# Replacements in a minibinder against ClpS

Target, the Clp protease adaptor ClpS from Bacteroidota: MKWWLAESRTQTQVDVAVEVQAETVWKVILYDDDIHTFEEVINQLVKATGCSVGRAEDLSWKVHREGKALVFEDEFEPCFKVQGVLKEIGLVTEIRG

Starting binder, 91 residues: SLEAELKQLEELERQVEKNIEKTTKKIDKLIDLLNQVKKKKKDKKEKEEDIKLLKQIIKLAKKKLKKLKKGEKFVKKELKEVRKEIKKAAQ

Predicted structure:
Amino acid sequence: MKWWLAESRTQTQVDVAVEVQAETVWKVILYDDDIHTFEEVINQLVKATGCSVGRAEDLSWKVHREGKALVFEDEFEPCFKVQGVLKEIGLVTEIRG
Amino acid sequence: SLEAELKQLEELERQVEKNIEKTTKKIDKLIDLLNQVKKKKKDKKEKEEDIKLLKQIIKLAKKKLKKLKKGEKFVKKELKEVRKEIKKAAQ
């Protein structure tokens, strides 16, 4: 066997290992608005993500103070579902990869 | 060592096969979501945006699956060669 074939196999083996280990963690970002009350946002965050009321309150305050917050992190499908629930009352959201 | 290389390749084969199954299941779930979105509802513009996003994510997952299947074929070929070399060295 030629050594360049052995080196080529080694590089391809590395490429396969990289592909196996590559994981995308998706993020749901909630943006501030002037339309919704804190109570509405808190309730919808609990509904969408299943977090505690206390966590939802902390996130709602962060959105207010900073203009946005990361509210959920997971695979794409769960993030898409969370975004869908937040959008039910017209909250402005984004999914980032 | 040939034995160390064999063990590494066997673990990689196991991981690739697991990831193929996982990615196939993810694609199936995403297609189900796409169909659910198509059947819903109301706001045409939002619906079209969701369909476009889901189609793009499905395309990316299918691209990953294709790479994984090529990788599986490569790893199985390498295992065959290493096992053959081990057998020769034992004789």
């Amino acid at each position: 066997m030629k050594w360049w074939l052995a080196e080529s196999r080694t590089q391809t083996q590395v490429d396969v290992a990289v592909e196996v280990q590559a994981e995308t963690v998706w993020k749901v970002i909630l943006y501030d608005d002037d339309i919704h009350t804190f109570e509405e946002v808190i309730n919808q965050l609990v509904k969408a993500t299943g977090c505690s009321v206390g966590r939802a309150e902390d996130l709602s305050w962060k959105v207010h103070r900073e203009g946005k917050a990361l509210v959920f992190e997971d695979e794409f499908e769960p993030c898409f579902k969370v975004q869908g629930v937040l959008k039910e009352i017209g909250l402005v959201t984004e999914i980032r990869g | 060592s040939l034995e160390a290389e064999l063990k590494q390749l066997e673990e990689l084969e196991r991981q690739v096969e697991k990831n193929i199954e996982k990615t196939t299941k993810k694609i199936d779930k995403l297609i189900d979501l796409l169909n659910q979105v198509k059947k819903k509802k109301k706001d045409k513009k939002e619906k079209e945006e969701d369909i476009k996003l889901l189609k793009q994510i499905i395309k990316l997952a299918k691209k990953k699956l294709k790479k994984l299947k090529k990788g599986e074929k490569f790893v199985k070929k390498e295992l065959k060669e290493v096992r053959k070399e081990i057998k020769k060295a034992a004789q």

The site includes a helical stretch of the target carrying R9, T12, Q13, V16, A17, E19 and V20, followed by loop residues A22 and E23. Another helical stretch presents F76, E77, F80 and K87, with E75 in a loop and W26 and I95 on strands. The binder meets these surfaces with two helices.

Every structure and binding effect described here is predicted by computer, not measured. Each mutant is made from the running best, initially the starting binder, and compared with it.

## N19L

Problem: What is N19L predicted to do to the interaction with the target?

Solution: It loosens it greatly. N19, in binder helix 1, lies against target V20. Leucine might seem a natural partner for valine, yet the mutant has no reliably modelled position on the target, which suggests that the polar amide matters. The starting binder stays.

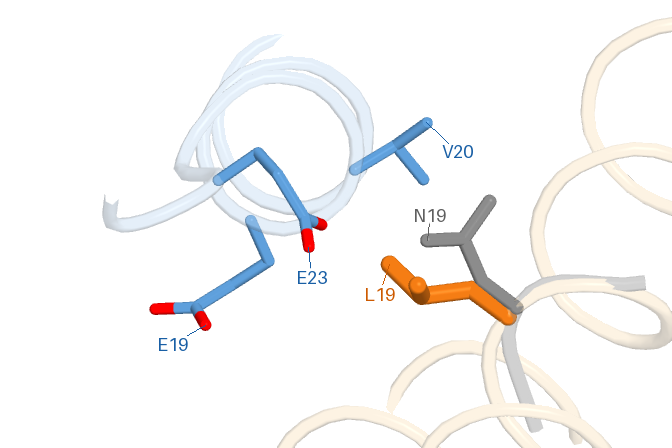
N19L near target E19, V20 and E23, with the old side chain gray, the new one orange and target residues blue. These views use one predicted model apiece and draw its polar contacts as dashes; the description keeps to bonds found in a majority of the models.

## K22A+E46R+L53Q

Problem: Is K22A+E46R+L53Q a better, worse or equivalent binder in the prediction?

Solution: Worse, and it is dropped. Binder K22 in helix 1 and E46 in helix 2 form salt bridges with target E23 and K87, while binder L53 rests on target F76. The replacements remove one charge, reverse another and make a hydrophobic contact polar. Any could be responsible, and the mutant's placement is too uncertain to show new contacts.

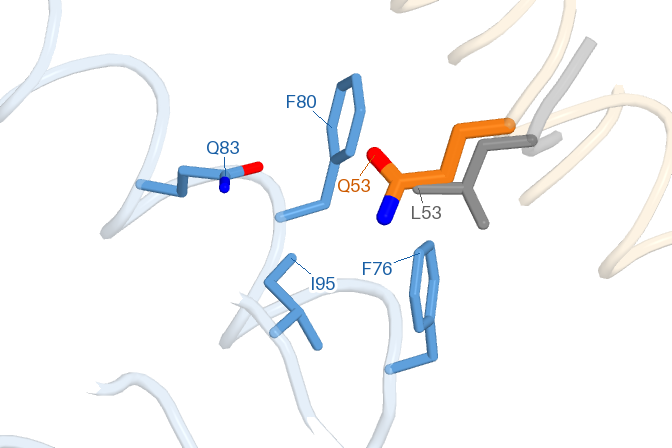
L53Q with target F76, F80, Q83 and I95.

## F74K

Problem: How does the prediction rate F74K: helps, hurts or neutral?

Solution: It helps. In binder helix 2, F74 touches target T12 and Q13, whereas lysine keeps only T12. Elsewhere, binder E5 gains a salt bridge with target R9, and binder L12 reaches target Q13. A flexible, charged side chain may suit this polar patch better than a ring and let helix 1 settle. This mutant becomes the running best.

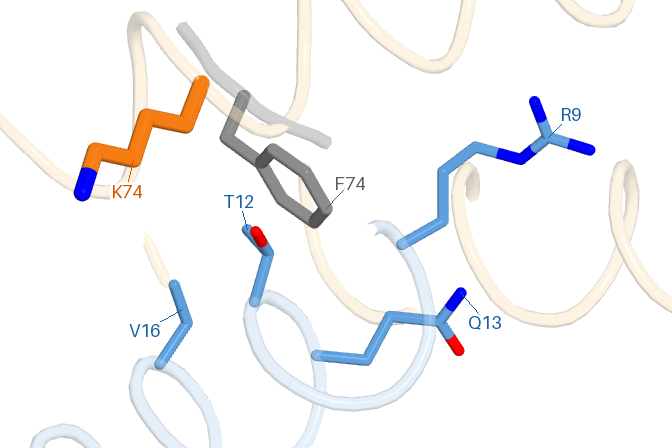
F74K with target R9, T12, Q13 and V16.

## K26Y+K29Y+K64N

Problem: Is K26Y+K29Y+K64N expected to bind more strongly than the running best?

Solution: No, far more weakly, so it is discarded. In binder helix 1, K26 pairs with target E75 and K29 grazes target E77. In helix 2, K64 hydrogen-bonds to the backbone of target A22. The mutant cannot be docked with confidence. Losing positive charge beside an acidic surface is a plausible cause, though no single replacement can be blamed.

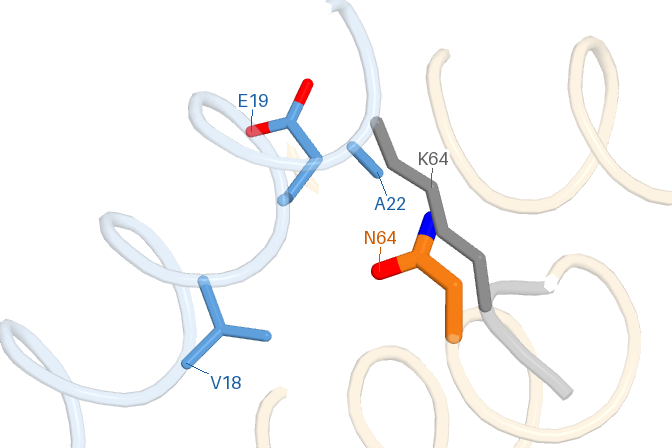
K64N with target V18, E19 and A22.

## A61F

Problem: A basic question, but what does A61F do to predicted affinity?

Solution: It raises it, and A61F is carried forward. Neither alanine nor phenylalanine at this helix 2 position holds a lasting contact with the target, so the contacts do not explain the gain. The larger side chain might support the binder's own fold.

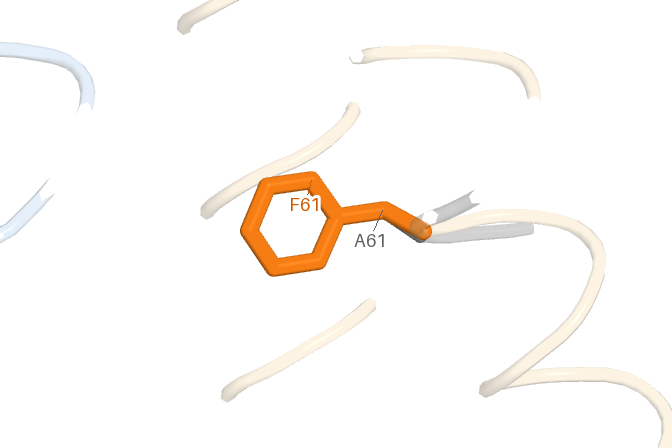
A61F, with no target residue near enough to draw.

## L9I+I57V+K67R

Problem: Is L9I+I57V+K67R predicted to be harmful or helpful?

Solution: Helpful, apparently. Binder position 9 still meets target Q13, and the smaller V57 still meets target W26 and F76. Binder R67 keeps lysine's contact with target E19 and adds a salt bridge, while binder L53 gains target I95. Arginine's broad charged tip suits a carboxylate, and valine may allow a closer fit against the rings, but their shares cannot be separated. All three join the running best.

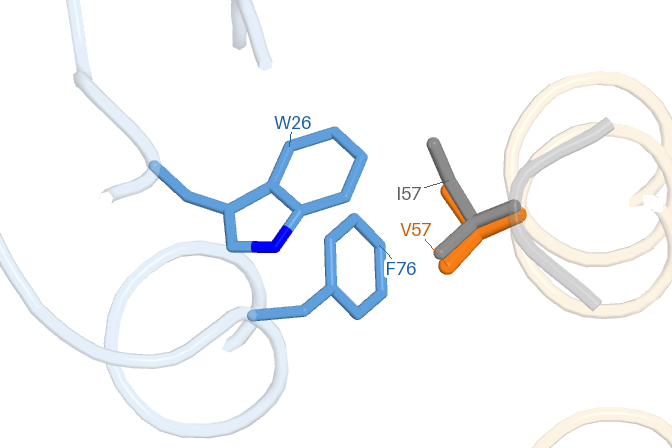
I57V with target W26 and F76.

## V16T+L30K+K77A

Problem: What does V16T+L30K+K77A do to the modelled interaction?

Solution: It tightens it. In helix 1, binder T16 keeps valine's branched shape and its contact with target V20, and also reaches target V16. Binder K30 lies on target F76 as leucine does, and adds a salt bridge to target E77. Lysine can do both because its charge sits at the end of a hydrocarbon chain. Binder position 77 stays clear of the target, while binder F61 now meets target W26. The gain belongs to the set, which is carried forward.

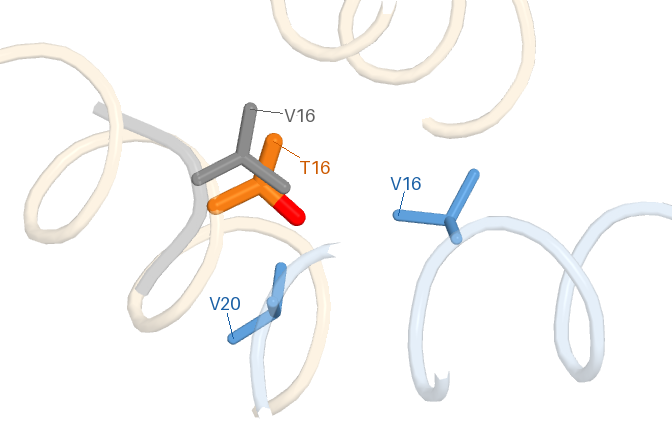
Binder V16T with target V16 and V20.

## E78M

Problem: Does E78M come out as a better, worse or equivalent binder in the prediction?

Solution: Equivalent, so the running best keeps E78. This helix 2 glutamate lies against target R9 and T12 and hydrogen-bonds to target T12 and Q13. Methionine touches the same residues without the hydrogen bonds. Binder E81 gains a salt bridge to target R9, and binder T16 loses target V16. These changes may offset one another, and the hydrogen bonds appear dispensable when a long side chain remains.

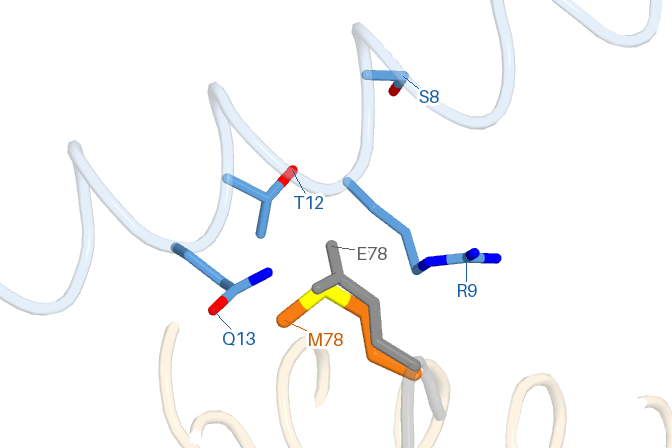
E78M with target S8, R9, T12 and Q13.

## K62E

Problem: Is K62E rated as helping, hurting or neutral for predicted binding?

Solution: Neutral, and it is not kept. Neither residue at this helix 2 position engages the target consistently, which probably explains why reversing the charge is tolerated. Binder T16 slips off target V20 without evident cost.

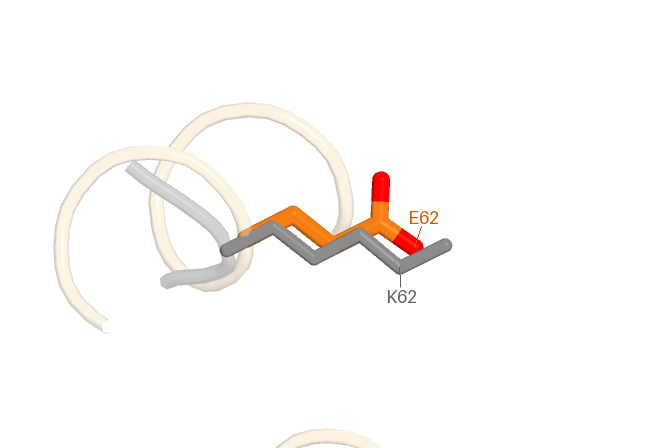
K62E, with no target residue near enough to draw.

## E46D+L68F+E85I

Problem: Is E46D+L68F+E85I a stronger predicted binder than the running best?

Solution: No, weaker, and it is set aside. All three sit in binder helix 2. The shorter D46 only brushes target K87, F68 keeps target E19 but loses leucine's contact with target V20, and I85 gives up the salt bridge to target R9. The binder shifts: its V75 gains target T12, but its L12 loses target V16 and A17, and its T16 loses target V16. The combination seems to unseat helix 1.

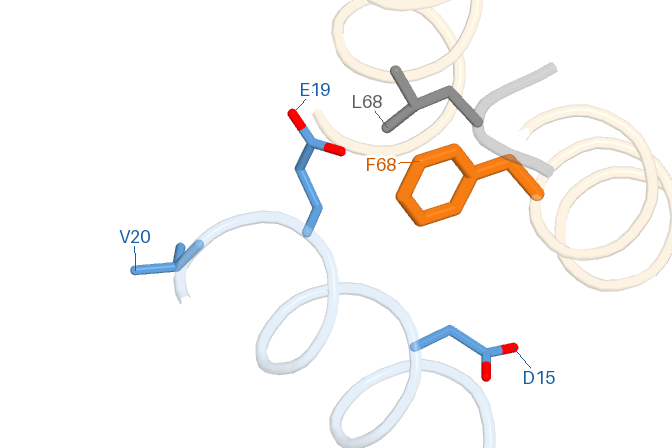
L68F with target D15, E19 and V20.

## V57I+K64R+E85D

Problem: How does V57I+K64R+E85D change the expected affinity?

Solution: It reduces it sharply, and the running best stands. Binder I57 keeps target W26 and F76. Binder R64 trades lysine's hydrogen bond to the target A22 backbone for a backbone hydrogen bond and salt bridge with target E19. Binder D85, shorter than glutamate, loses target R9, and binder N19 loses its hydrogen bond to the target V20 backbone. The new salt bridge apparently cannot make up for the accompanying changes.

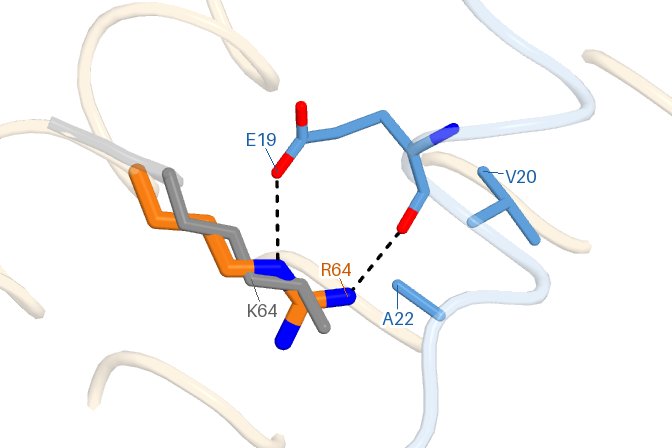
K64R with target E19, V20 and A22.

## L12N

Problem: Is L12N harmful or helpful to predicted binding?

Solution: Very harmful, apparently, and it is dropped. In helix 1, binder L12 covers target Q13, V16 and A17, whereas asparagine keeps only Q13. Further along, binder T16 loses target V16 and V20, and binder N19 loses its backbone hydrogen bond, although binder K30 gains contact with target E77. This lone replacement suggests that leucine anchors the helix on a hydrophobic patch that an amide cannot cover.

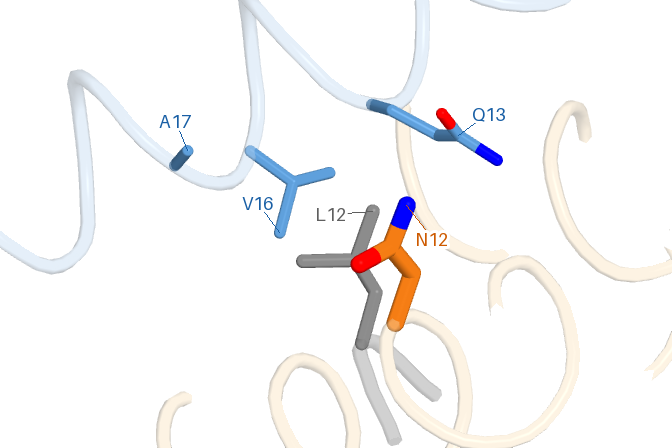
L12N with target Q13, V16 and A17.

## T16S+V37L+E78S

Problem: What is the computed effect of T16S+V37L+E78S on the interaction?

Solution: It loosens it, so nothing is carried forward. Without threonine's methyl group, binder S16 leaves target V16 and only skims target V20. Binder S78 keeps target R9 but loses T12 and Q13. Binder L37 still meets target F80, while binder L54 loses it. A salt bridge appears between binder E81 and target R9. The serines may be too small to fill their places, though crowding by leucine could also contribute.

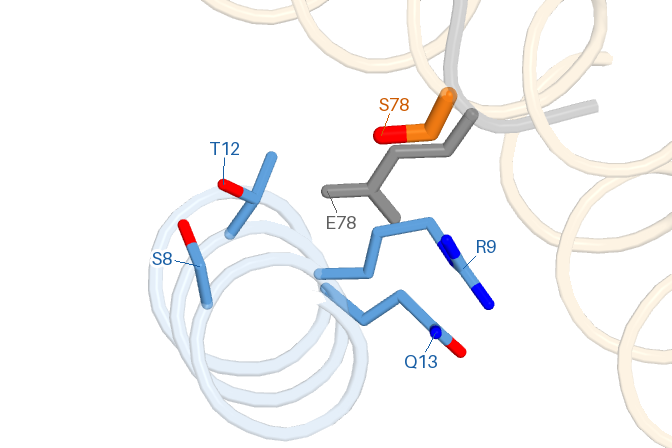
E78S with target S8, R9, T12 and Q13.

## D50Q+L53F+V57I

Problem: Is D50Q+L53F+V57I expected to be a better, worse or equivalent binder?

Solution: Far worse, and it is discarded. Along binder helix 2, D50 touches target F80 and pairs with target K87, L53 meets target F76 and F80, and V57 meets target W26 and F76. No dependable bound arrangement emerges for the mutant. Removing the charge while enlarging all three side chains may weaken and crowd this aromatic patch.

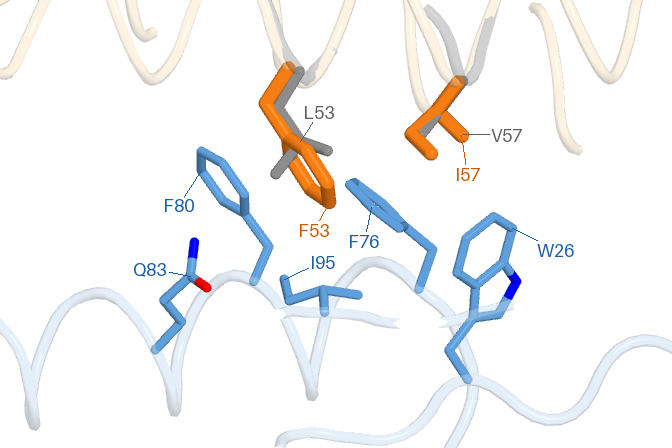
L53F and V57I laid onto the earlier design's pose, with target W26, F76, F80, Q83 and I95.

## I9Q+K26N+V37I

Problem: Does I9Q+K26N+V37I help, hurt or leave predicted binding unchanged?

Solution: It hurts, and the running best stays. In helix 1, binder positions 9 and 37 keep their contacts with target Q13 and F80, respectively. Binder N26 loses lysine's faint contacts with target E23, E75 and E77. Meanwhile, binder T16 and L68 lose target V20, and binder N19 loses its hydrogen bond there. The cost may lie around V20, but which replacement causes it is unclear.

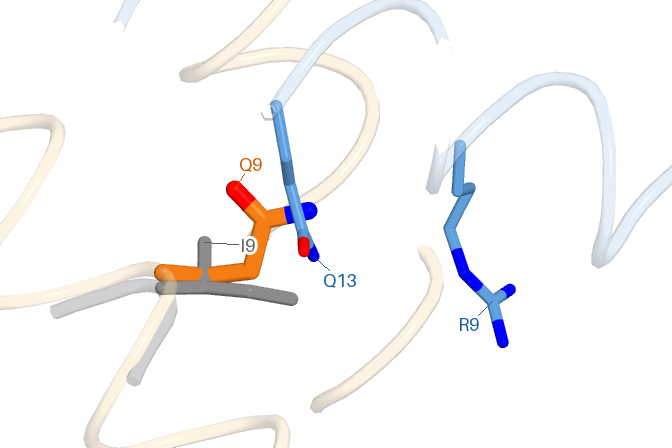
I9Q with target R9 and Q13.

## K25R

Problem: Is the K25R mutant predicted to bind more strongly than the running best?

Solution: No, it is equivalent, and it is not adopted. This helix 1 position keeps its positive charge and has no persistent target contact with either residue, so little change is unsurprising.

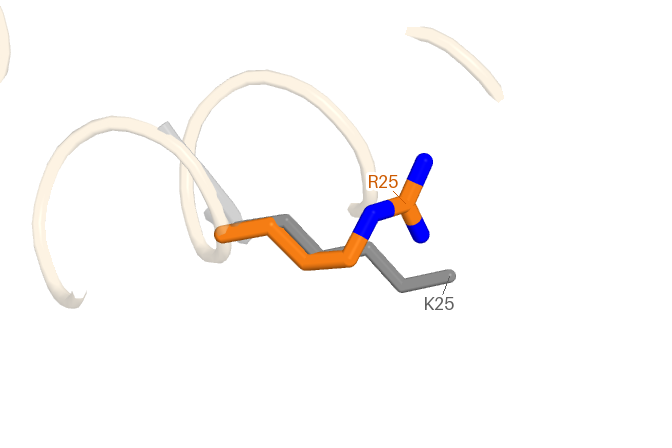
K25R, with no target residue near enough to draw.

## What the target wants from a binder

The best design overall carries L9I+V16T+L30K+I57V+A61F+K67R+F74K+K77A. It is predicted to bind far better than the start, with a confidently modelled interface.

Final binder: SLEAELKQIEELERQTEKNIEKTTKKIDKKIDLLNQVKKKKKDKKEKEEDIKLLKQVIKLFKKKLKRLKKGEKKVKAELKEVRKEIKKAAQ

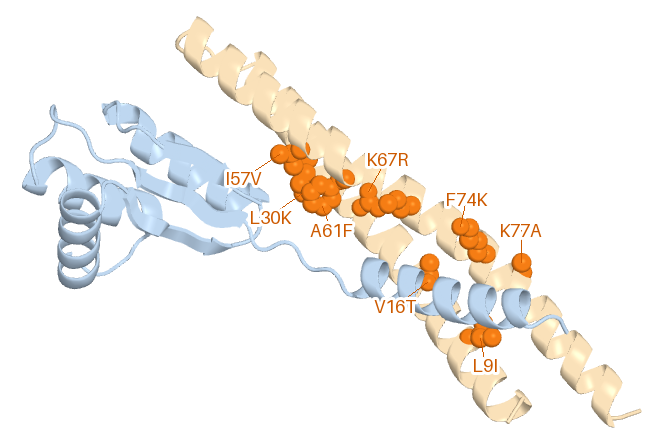
The final complex, with the target pale blue, the binder pale orange and side chains that differ from the start as orange spheres.

Along the target's R9 to V20 stretch, the predictions favor hydrophobic leucine at binder position 12 and polar asparagine at 19, which hydrogen-bonds to the target V20 backbone. Both preferences rest on single replacements, as do lysine over phenylalanine at 74 and phenylalanine over alanine at 61. Binder T16 and L68 help cover target V20, and a long side chain, glutamate or methionine, serves at 78.

Over target W26, F76 and F80, the favored surface is mostly aliphatic, made of binder L33, V37, L53, L54 and V57, with F61 beside the tryptophan. Around these patches, the predictions favor complementary charges with enough reach: binder E5 and E85 for target R9, K22 for target E23, K30 for target E77, D50 for target K87 and R67 for target E19. Binder K64 holds the target A22 backbone.

The predictions most clearly disfavor asparagine at binder position 12 and leucine at 19. They also argue against enlarging binder residues 37, 53 and 57, shortening 16, 46 and 85, and removing the lysines that face the target's acidic residues, though these cautions come only from combined replacements. Binder positions 25 and 62 tolerate the replacements tried, with no predicted gain.